# Fitting a minibinder to a helical patch on NusA

How do you cover a greasy patch whose rim is charged? This site on the probable transcription termination protein NusA, from the DPANN group, sets leucines and a valine among lysine, arginine and glutamate. A binder must shield the hydrocarbon from water while leaving those charges solvated or paired.

Target sequence: MTKIKYDTNLIKLISLFETLTRAKVKDCIDSNILMFVVKQGEIGKAIGKKGSNIKRIENVLKRKIKIVEFDDDIEIFVKNLISPLKVENITKEDDTIIISDANNQTKGKLKGRDSQNIKEYKKIVSRYFDIEDIVVK

Starting 68-residue binder: SVPEKYDELIEMLTEETMNAKDPELRQKFLDLLFAVIQARMTIDFNPDPEKTFKILYKKYQELMKKVN

This is the structural model for those sequences.
Amino acid sequence: MTKIKYDTNLIKLISLFETLTRAKVKDCIDSNILMFVVKQGEIGKAIGKKGSNIKRIENVLKRKIKIVEFDDDIEIFVKNLISPLKVENITKEDDTIIISDANNQTKGKLKGRDSQNIKEYKKIVSRYFDIEDIVVK
Amino acid sequence: SVPEKYDELIEMLTEETMNAKDPELRQKFLDLLFAVIQARMTIDFNPDPEKTFKILYKKYQELMKKVN
């Protein structure tokens, strides 16, 4: 579980990110959005004062990026992953992560069209944690 | 020092990449930025990092001739 293979492009992106921010990267995922998962404790360096590091990287690449702080506590990691969405509760029951919120608009945003967002969250979380499913209630 | 020279070039290339209005020139700055970052990260394994720096800096100077 601890080794993910990167192509040359991802290695370059990780190197650029670490050089410009001084933050240690755990993972880089280039999909609908370019996501950097930074090691626990590194989020402040990664973002920079008033988001200055995010802005520099986005301007260099001409791409929007998302920075997510890794946490060994899966509930905290999921909270970080779905940011800026805020939900009432995140719990792990058996091998299923349950995200609970009474607001239907929030639940809709979590799931996305055709459940694409929640499927993507499951893929990302499964890179680091052994889970069967993520459900929205 | 030689590592400091690389760090300065990285900052200059970052600024030029951000500011370039021509997409083709921007890509050339970005490609050079990646090359300088890699050279900086492997500097301890380079028997002549000063020579490598001079080559990279000359490429930077050539690109700067194209900036308006």
């Amino acid at each position: 579980m601890t080794k993910i293979k990167y192509d040359t492009n991802l290695i370059k992106l990780i190197s650029l990110f670490e050089t410009l921010t001084r933050a240690k990267v755990k993972d880089c995922i280039d999909s609908n959005i370019l996501m950097f998962v930074v090691k626990q404790g590194e989020i402040g360096k990664a973002i920079g004062k008033k988001g200055s590091n995010i802005k520099r990287i986005e301007n260099v690449l001409k791409r929007k990026i998302k920075i997510v702080e890794f946490d060994d506590d899966i509930e905290i990691f999921v909270k970080n992953l779905i940011s800026p969405l805020k939900v009432e509760n995140i719990t792990k029951e058996d091998d299923t992560i349950i995200i609970s919120d009474a607001n239907n608009q929030t639940k809709g945003k979590l799931k996305g069209r055709d459940s694409q967002n929640i499927k993507e969250y499951k893929k990302i979380v499964s890179r680091y944690f052994d889970i069967e499913d993520i459900v929205v209630k | 020092s030689v590592p400091e020279k690389y760090d300065e070039l990285i900052e200059m290339l970052t600024e030029e990449t951000m500011n370039a209005k021509d997409p083709e020139l921007r890509q050339k700055f970005l490609d050079l930025l990646f090359a300088v970052i890699q050279a900086r990260m492997t500097i301890d394994f380079n028997p002549d990092p000063e020579k490598t720096f001079k080559i990279l800096y000359k490429k930077y100077q050539e690109l700067m001739k194209k900036v308006n």

All structures and binding outcomes here are computed, not measured.

On binder helix 1, Ile10 meets target Thr19, Thr14 meets target Leu20, Thr17 and Met18 gather around target Val60, and Glu11 pairs with target Arg56. On helix 2, Arg26 hydrogen-bonds to the backbone of target Val60, while Leu33, Phe34, Ile37 and Met41 line the target helix carrying Lys12 to Thr19. Below, residues belong to the binder unless marked as the target's.

## Tyr33 and Asn34

Does the variant with tyrosine in place of Leu33 and asparagine in place of Phe34 bind less well than the start?

Prediction: Yes, far less well. Both original side chains cover target Leu16, and the variant has no reliable docking. Polar groups probably suit that leucine poorly.

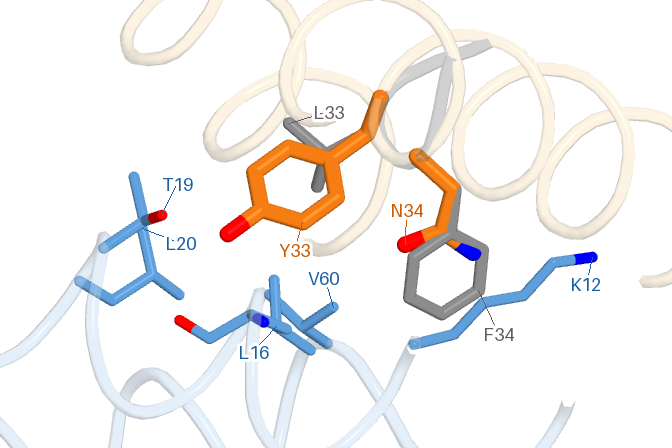
Tyr33 and Asn34 overlaid on the earlier pose near target Lys12 and Leu16, with old side chains gray, new ones orange and target residues blue. These views use one predicted model apiece and draw its polar contacts as dashes; the description keeps to bonds found in a majority of the models.

## Val11 and Phe17

Keep, cut or indifferent: valine in place of Glu11 with phenylalanine in place of Thr17?

Prediction: Cut; binding worsens greatly. No convincing complex forms. Valine cannot make the salt bridge to target Arg56, and a ring may crowd target Val60 where threonine fits.

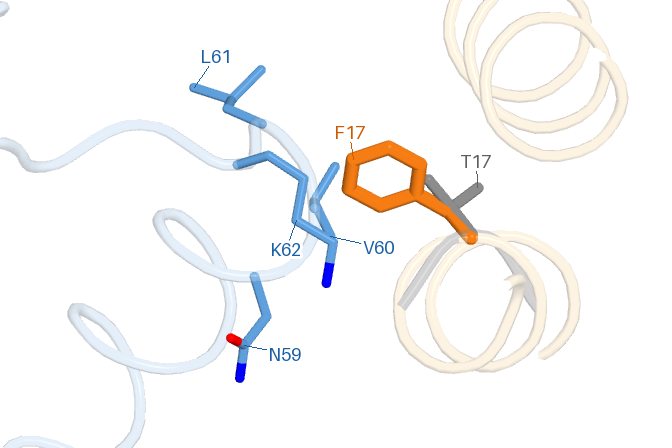
Phe17 overlaid on the earlier pose near target Asn59 and Val60.

## Arg41

Gain, loss or no change from arginine in place of Met41?

Prediction: A large gain. Arginine rests against target Ser15 as methionine does, and adds a salt bridge to target Glu18. Its long stem and positive tip apparently serve both purposes. This becomes the best design so far.

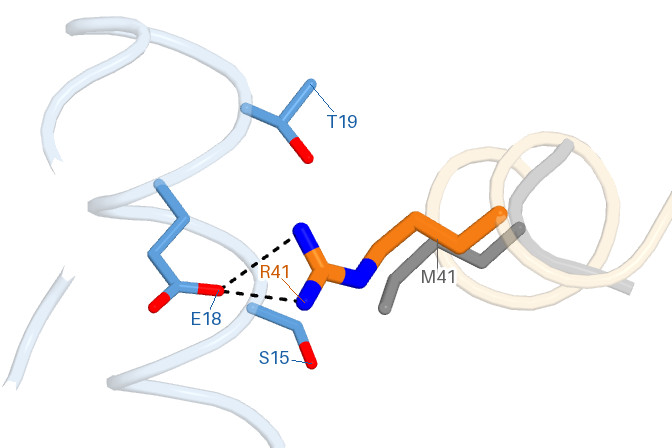
Arg41 beside target Ser15, Glu18 and Thr19.

## Phe33 and Leu34

What happens with phenylalanine in place of Leu33 and leucine in place of Phe34?

Prediction: Binding gets much weaker. The pair covering target Leu16 merely trades places, yet the binder's position becomes uncertain. Shape seems to matter as well as greasiness.

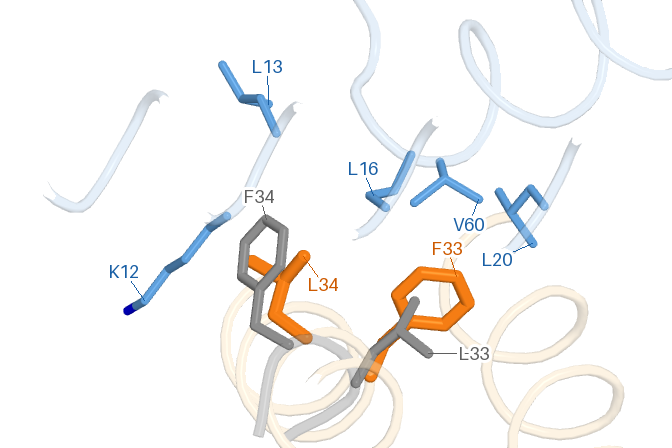
Phe33 and Leu34 near target Lys12 and Leu16.

## Trp18 and Asn37

Do tryptophan in place of Met18 and asparagine in place of Ile37 damage the interface?

Prediction: Yes, binding likely suffers badly. Position 18 trades target Val60 for target Arg56, and Arg41 leaves target Ser15. Asn37 gains hydrogen bonds to target Ser15 and Thr19, but these may not repay the cost of stripping water from its amide.

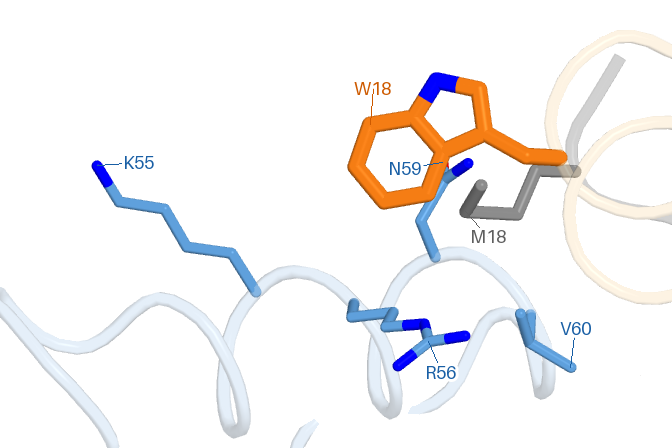
Trp18 near target Arg56, Asn59 and Val60.

## Met30 and Leu34

Would methionine in place of Leu30 with leucine in place of Phe34 be an upgrade?

Prediction: No, a steep downgrade. On helix 2, Leu30 only grazes target Val60, whereas Met30 settles against target Val60 and Leu61. However, positions 33 and 34 both lose target Leu16, which probably matters more.

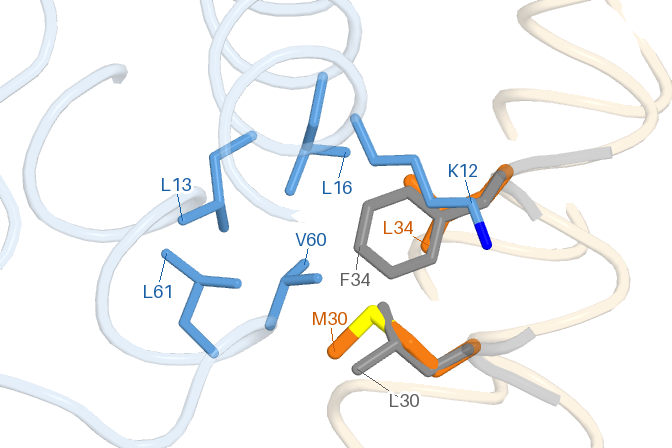
Met30 and Leu34 near target Leu16, Val60 and Leu61.

## Val10 and Asp34

Does the variant with valine in place of Ile10 and aspartate in place of Phe34 bind less well?

Prediction: Yes, far less well. It finds no dependable placement. Valine offers target Thr19 less surface, and aspartate would put a charge beside target Leu16.

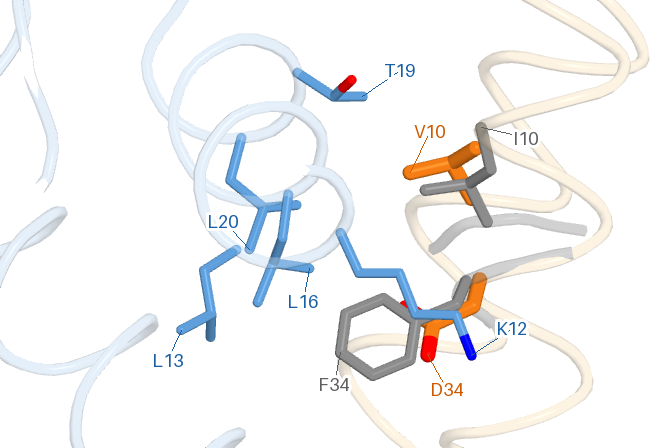
Val10 and Asp34 near target Leu16 and Thr19.

## Asp11 and Asn33

What is your call on aspartate in place of Glu11 with asparagine in place of Leu33?

Prediction: Cut; binding worsens sharply. The docking is unresolved. The shorter acid may struggle to reach target Arg56, and an amide is likely poor cover for target Leu16.

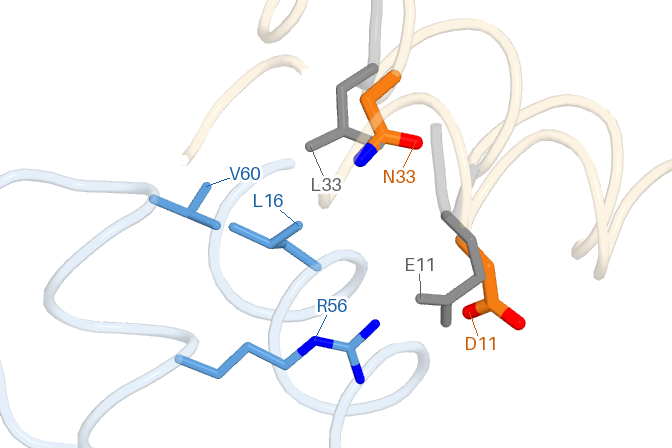
Asp11 and Asn33 near target Leu16 and Arg56.

## Phe18 and Lys30

Gain, loss or no change from phenylalanine in place of Met18 and lysine in place of Leu30?

Prediction: A large loss. No clear binding mode emerges. A rigid ring may fit target Asn59 and Val60 less well than flexible methionine, while lysine brings charge toward nonpolar surface.

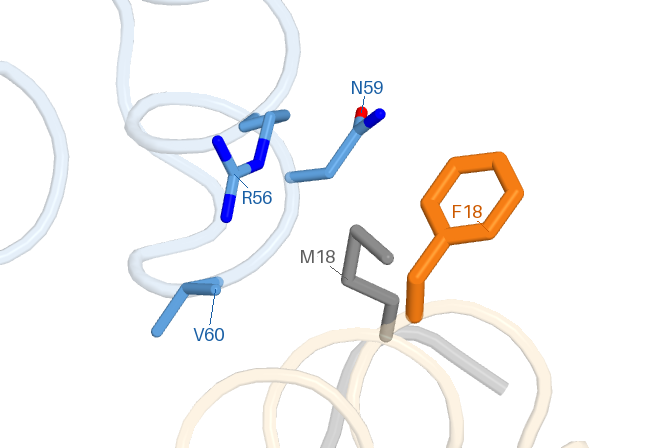
Phe18 near target Arg56, Asn59 and Val60.

## Leu34 and Tyr41

What happens with leucine in place of Phe34 and tyrosine in place of Arg41?

Prediction: Binding gets much weaker. The binder cannot be placed reliably, plausibly because it gives up both the ring on target Leu16 and the charge facing target Glu18.

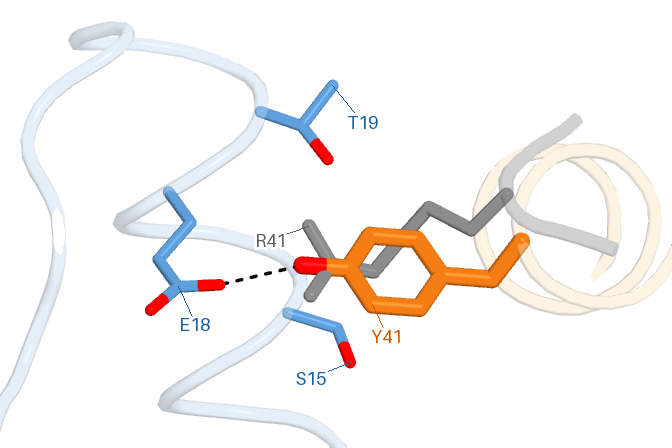
Tyr41 near target Ser15 and Glu18.

## Tyr10 and Ala11

Do tyrosine in place of Ile10 and alanine in place of Glu11 harm the interface?

Prediction: Yes, binding likely suffers. Tyr10 still touches target Thr19, but the bridge to target Arg56 disappears and Leu33 slips off target Leu16. Either loss could contribute.

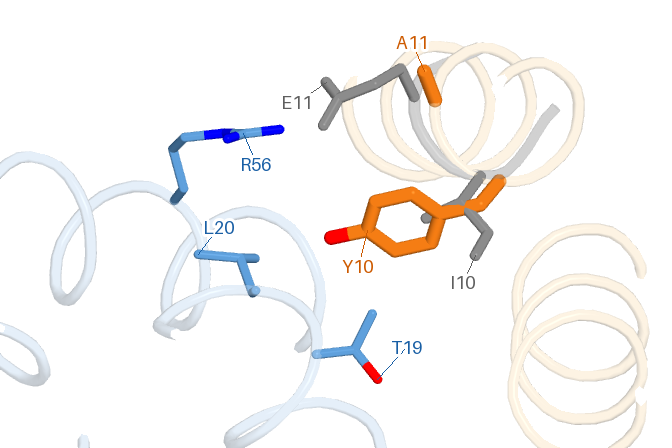
Tyr10 and Ala11 near target Thr19 and Arg56.

## Asn18 and Ile33

Suppose we put asparagine in place of Met18 and isoleucine in place of Leu33. Is that an upgrade?

Prediction: No, a major downgrade. The complex is poorly defined. Asparagine offers target Val60 less hydrocarbon, and isoleucine's earlier branch may fit target Leu16 awkwardly.

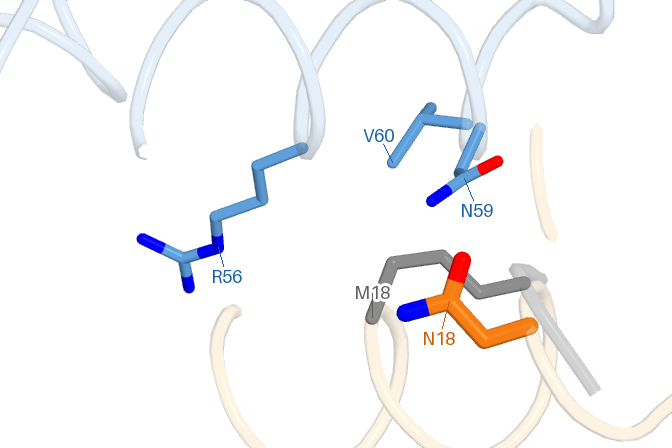
Asn18 overlaid on the earlier pose near target Asn59 and Val60.

## His38 and Leu45

Does the variant with histidine in place of Gln38 and leucine in place of Phe45 bind less well?

Prediction: No, it binds better. Neither helix 2 position touches the target consistently, before or after, so contacts do not explain this. Both mutations join Arg41 in the best design so far.

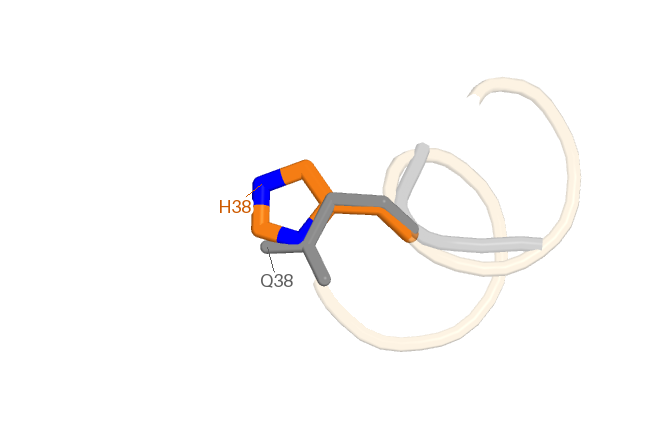
His38, with no target residue close enough to draw.

## Val34

Keep, cut or indifferent: valine in place of Phe34?

Prediction: Cut; binding worsens greatly. Valine retains target Lys12 but loses target Leu16. This lone mutation suggests that position 34 needs enough reach to span both.

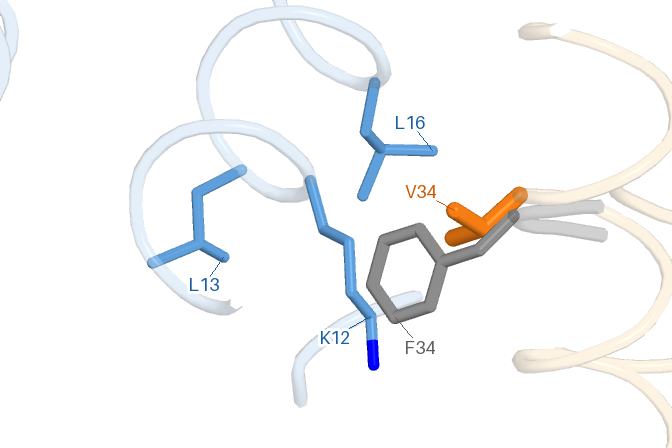
Val34 near target Lys12, Leu13 and Leu16.

## His26 and Gln28

Gain, loss or no change from histidine in place of Arg26 and glutamine in place of Lys28?

Prediction: Gain. His26 keeps the hydrogen bond to target Val60's backbone and the contact with target Lys62, but drops a bond to target Leu61's backbone. Position 28 has no lasting contact either way. The contacts show no clear reason, though less positive charge near target Lys62 may help. Both mutations carry forward.

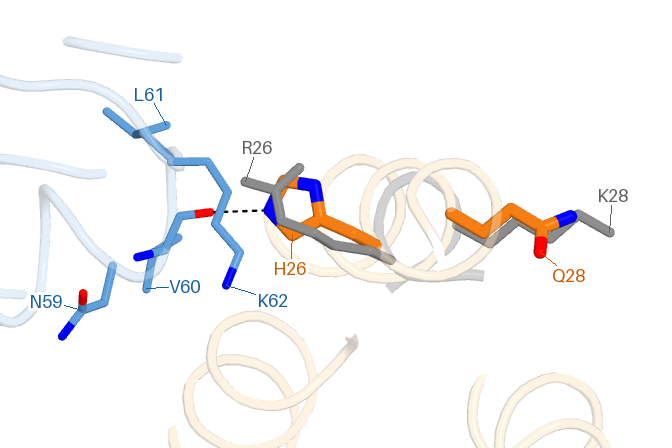
His26 and Gln28 with target Val60, Leu61 and Lys62.

## Met34

What happens with methionine in place of Phe34?

Prediction: Binding gets weaker. Methionine still reaches target Lys12 and Leu16, so reach alone seems insufficient. A flat, rigid ring may pack better than a flexible chain.

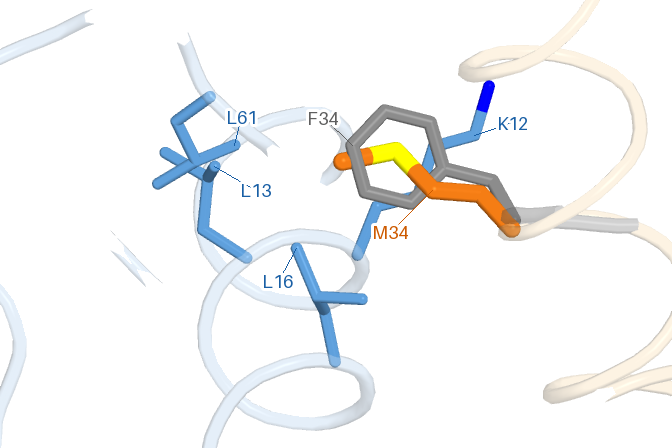
Met34 near target Lys12 and Leu16.

## Arg11 and Tyr34

Do arginine in place of Glu11 and tyrosine in place of Phe34 damage the interface?

Prediction: No, binding likely holds. Tyrosine keeps a ring on target Lys12 and Leu16, while Arg11 forfeits the bridge to target Arg56. That bridge may be dispensable, unless the mutations offset each other. Neither is kept.

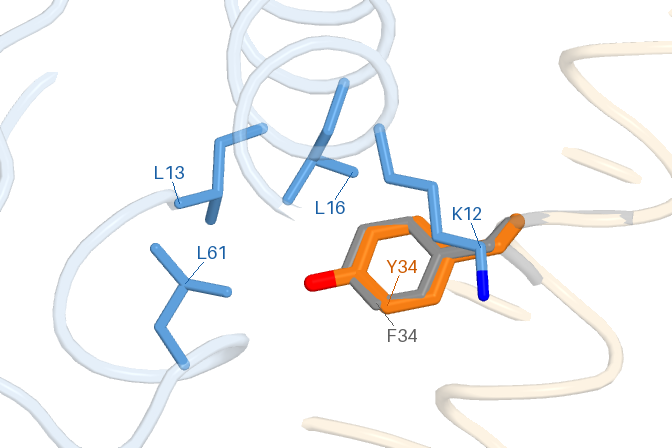
Tyr34 near target Lys12 and Leu16.

## Ile30 and Asp34

Would isoleucine in place of Leu30 with aspartate in place of Phe34 be an upgrade?

Prediction: No, a severe downgrade. There is no trustworthy docking. Isoleucine may disturb the contact Leu30 now makes with target Leu61, and aspartate is probably a poor neighbour for target Leu16.

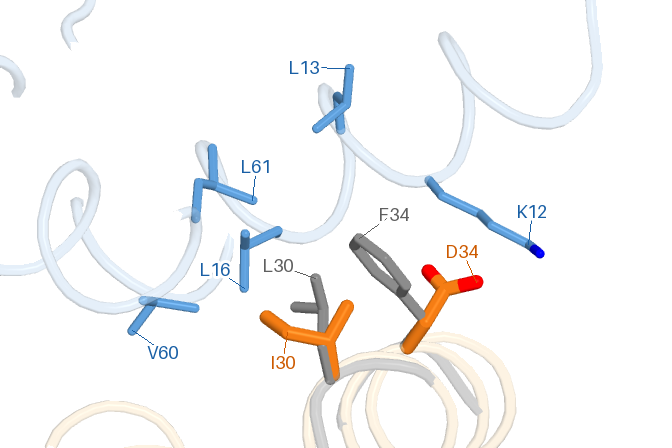
Ile30 and Asp34 overlaid on the earlier pose near target Leu16 and Leu61.

## Thr26 and Trp30

Does the variant with threonine in place of His26 and tryptophan in place of Leu30 bind less well?

Prediction: Yes, far less well. Thr26 loses the backbone hydrogen bond and only brushes target Lys62. Trp30 reaches target Leu16, Val60 and Leu61, but Thr17 loses target Val60, and Leu33 and Phe34 lose target Leu16. The bulky ring may wedge its neighbours away.

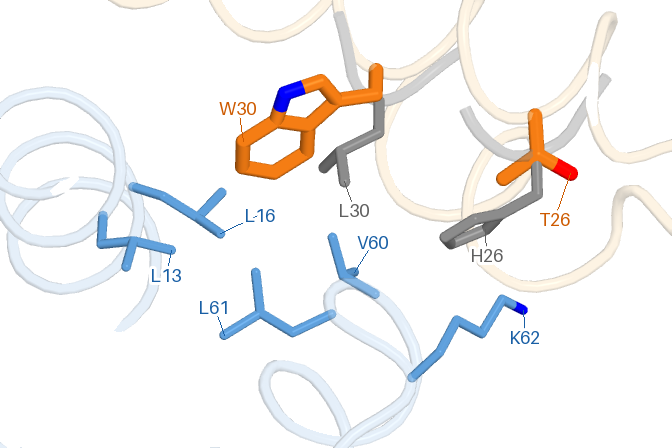
Thr26 and Trp30 near target Leu16, Val60 and Lys62.

## What this target wants

The best design overall carries His26, Gln28, His38, Arg41 and Leu45. It has a confidently modelled interface and is predicted to bind far better than the start.

Final sequence: SVPEKYDELIEMLTEETMNAKDPELHQQFLDLLFAVIHARRTIDLNPDPEKTFKILYKKYQELMKKVN

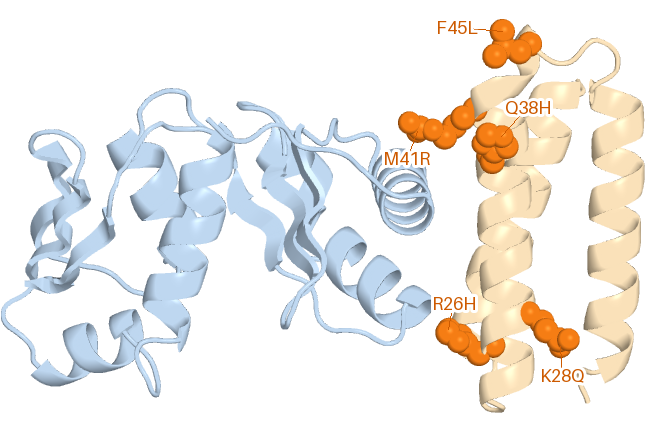
The final complex, with the target pale blue, the binder pale orange and mutated side chains as orange spheres.

The predictions favor closely fitted hydrocarbon over target Leu16, supplied by Leu33, Ile37 and an aromatic ring at 34. Alongside, the best design retains Ile10 and Thr14 against target Thr19 and Leu20, and Thr17, Met18 and Leu30 around target Val60 and Leu61.

At the rim, they favor arginine at 41 facing target Glu18, and a side chain at 26 that hydrogen-bonds to target Val60's backbone. Glu11's salt bridge looks less essential. Only positions 34 and 41 are tested alone, so the other preferences are more tentative.

The predictions argue against small or charged residues at 34, polar replacements at 33 and 37, and extra bulk that wins new contacts at the expense of the packing on target Leu16.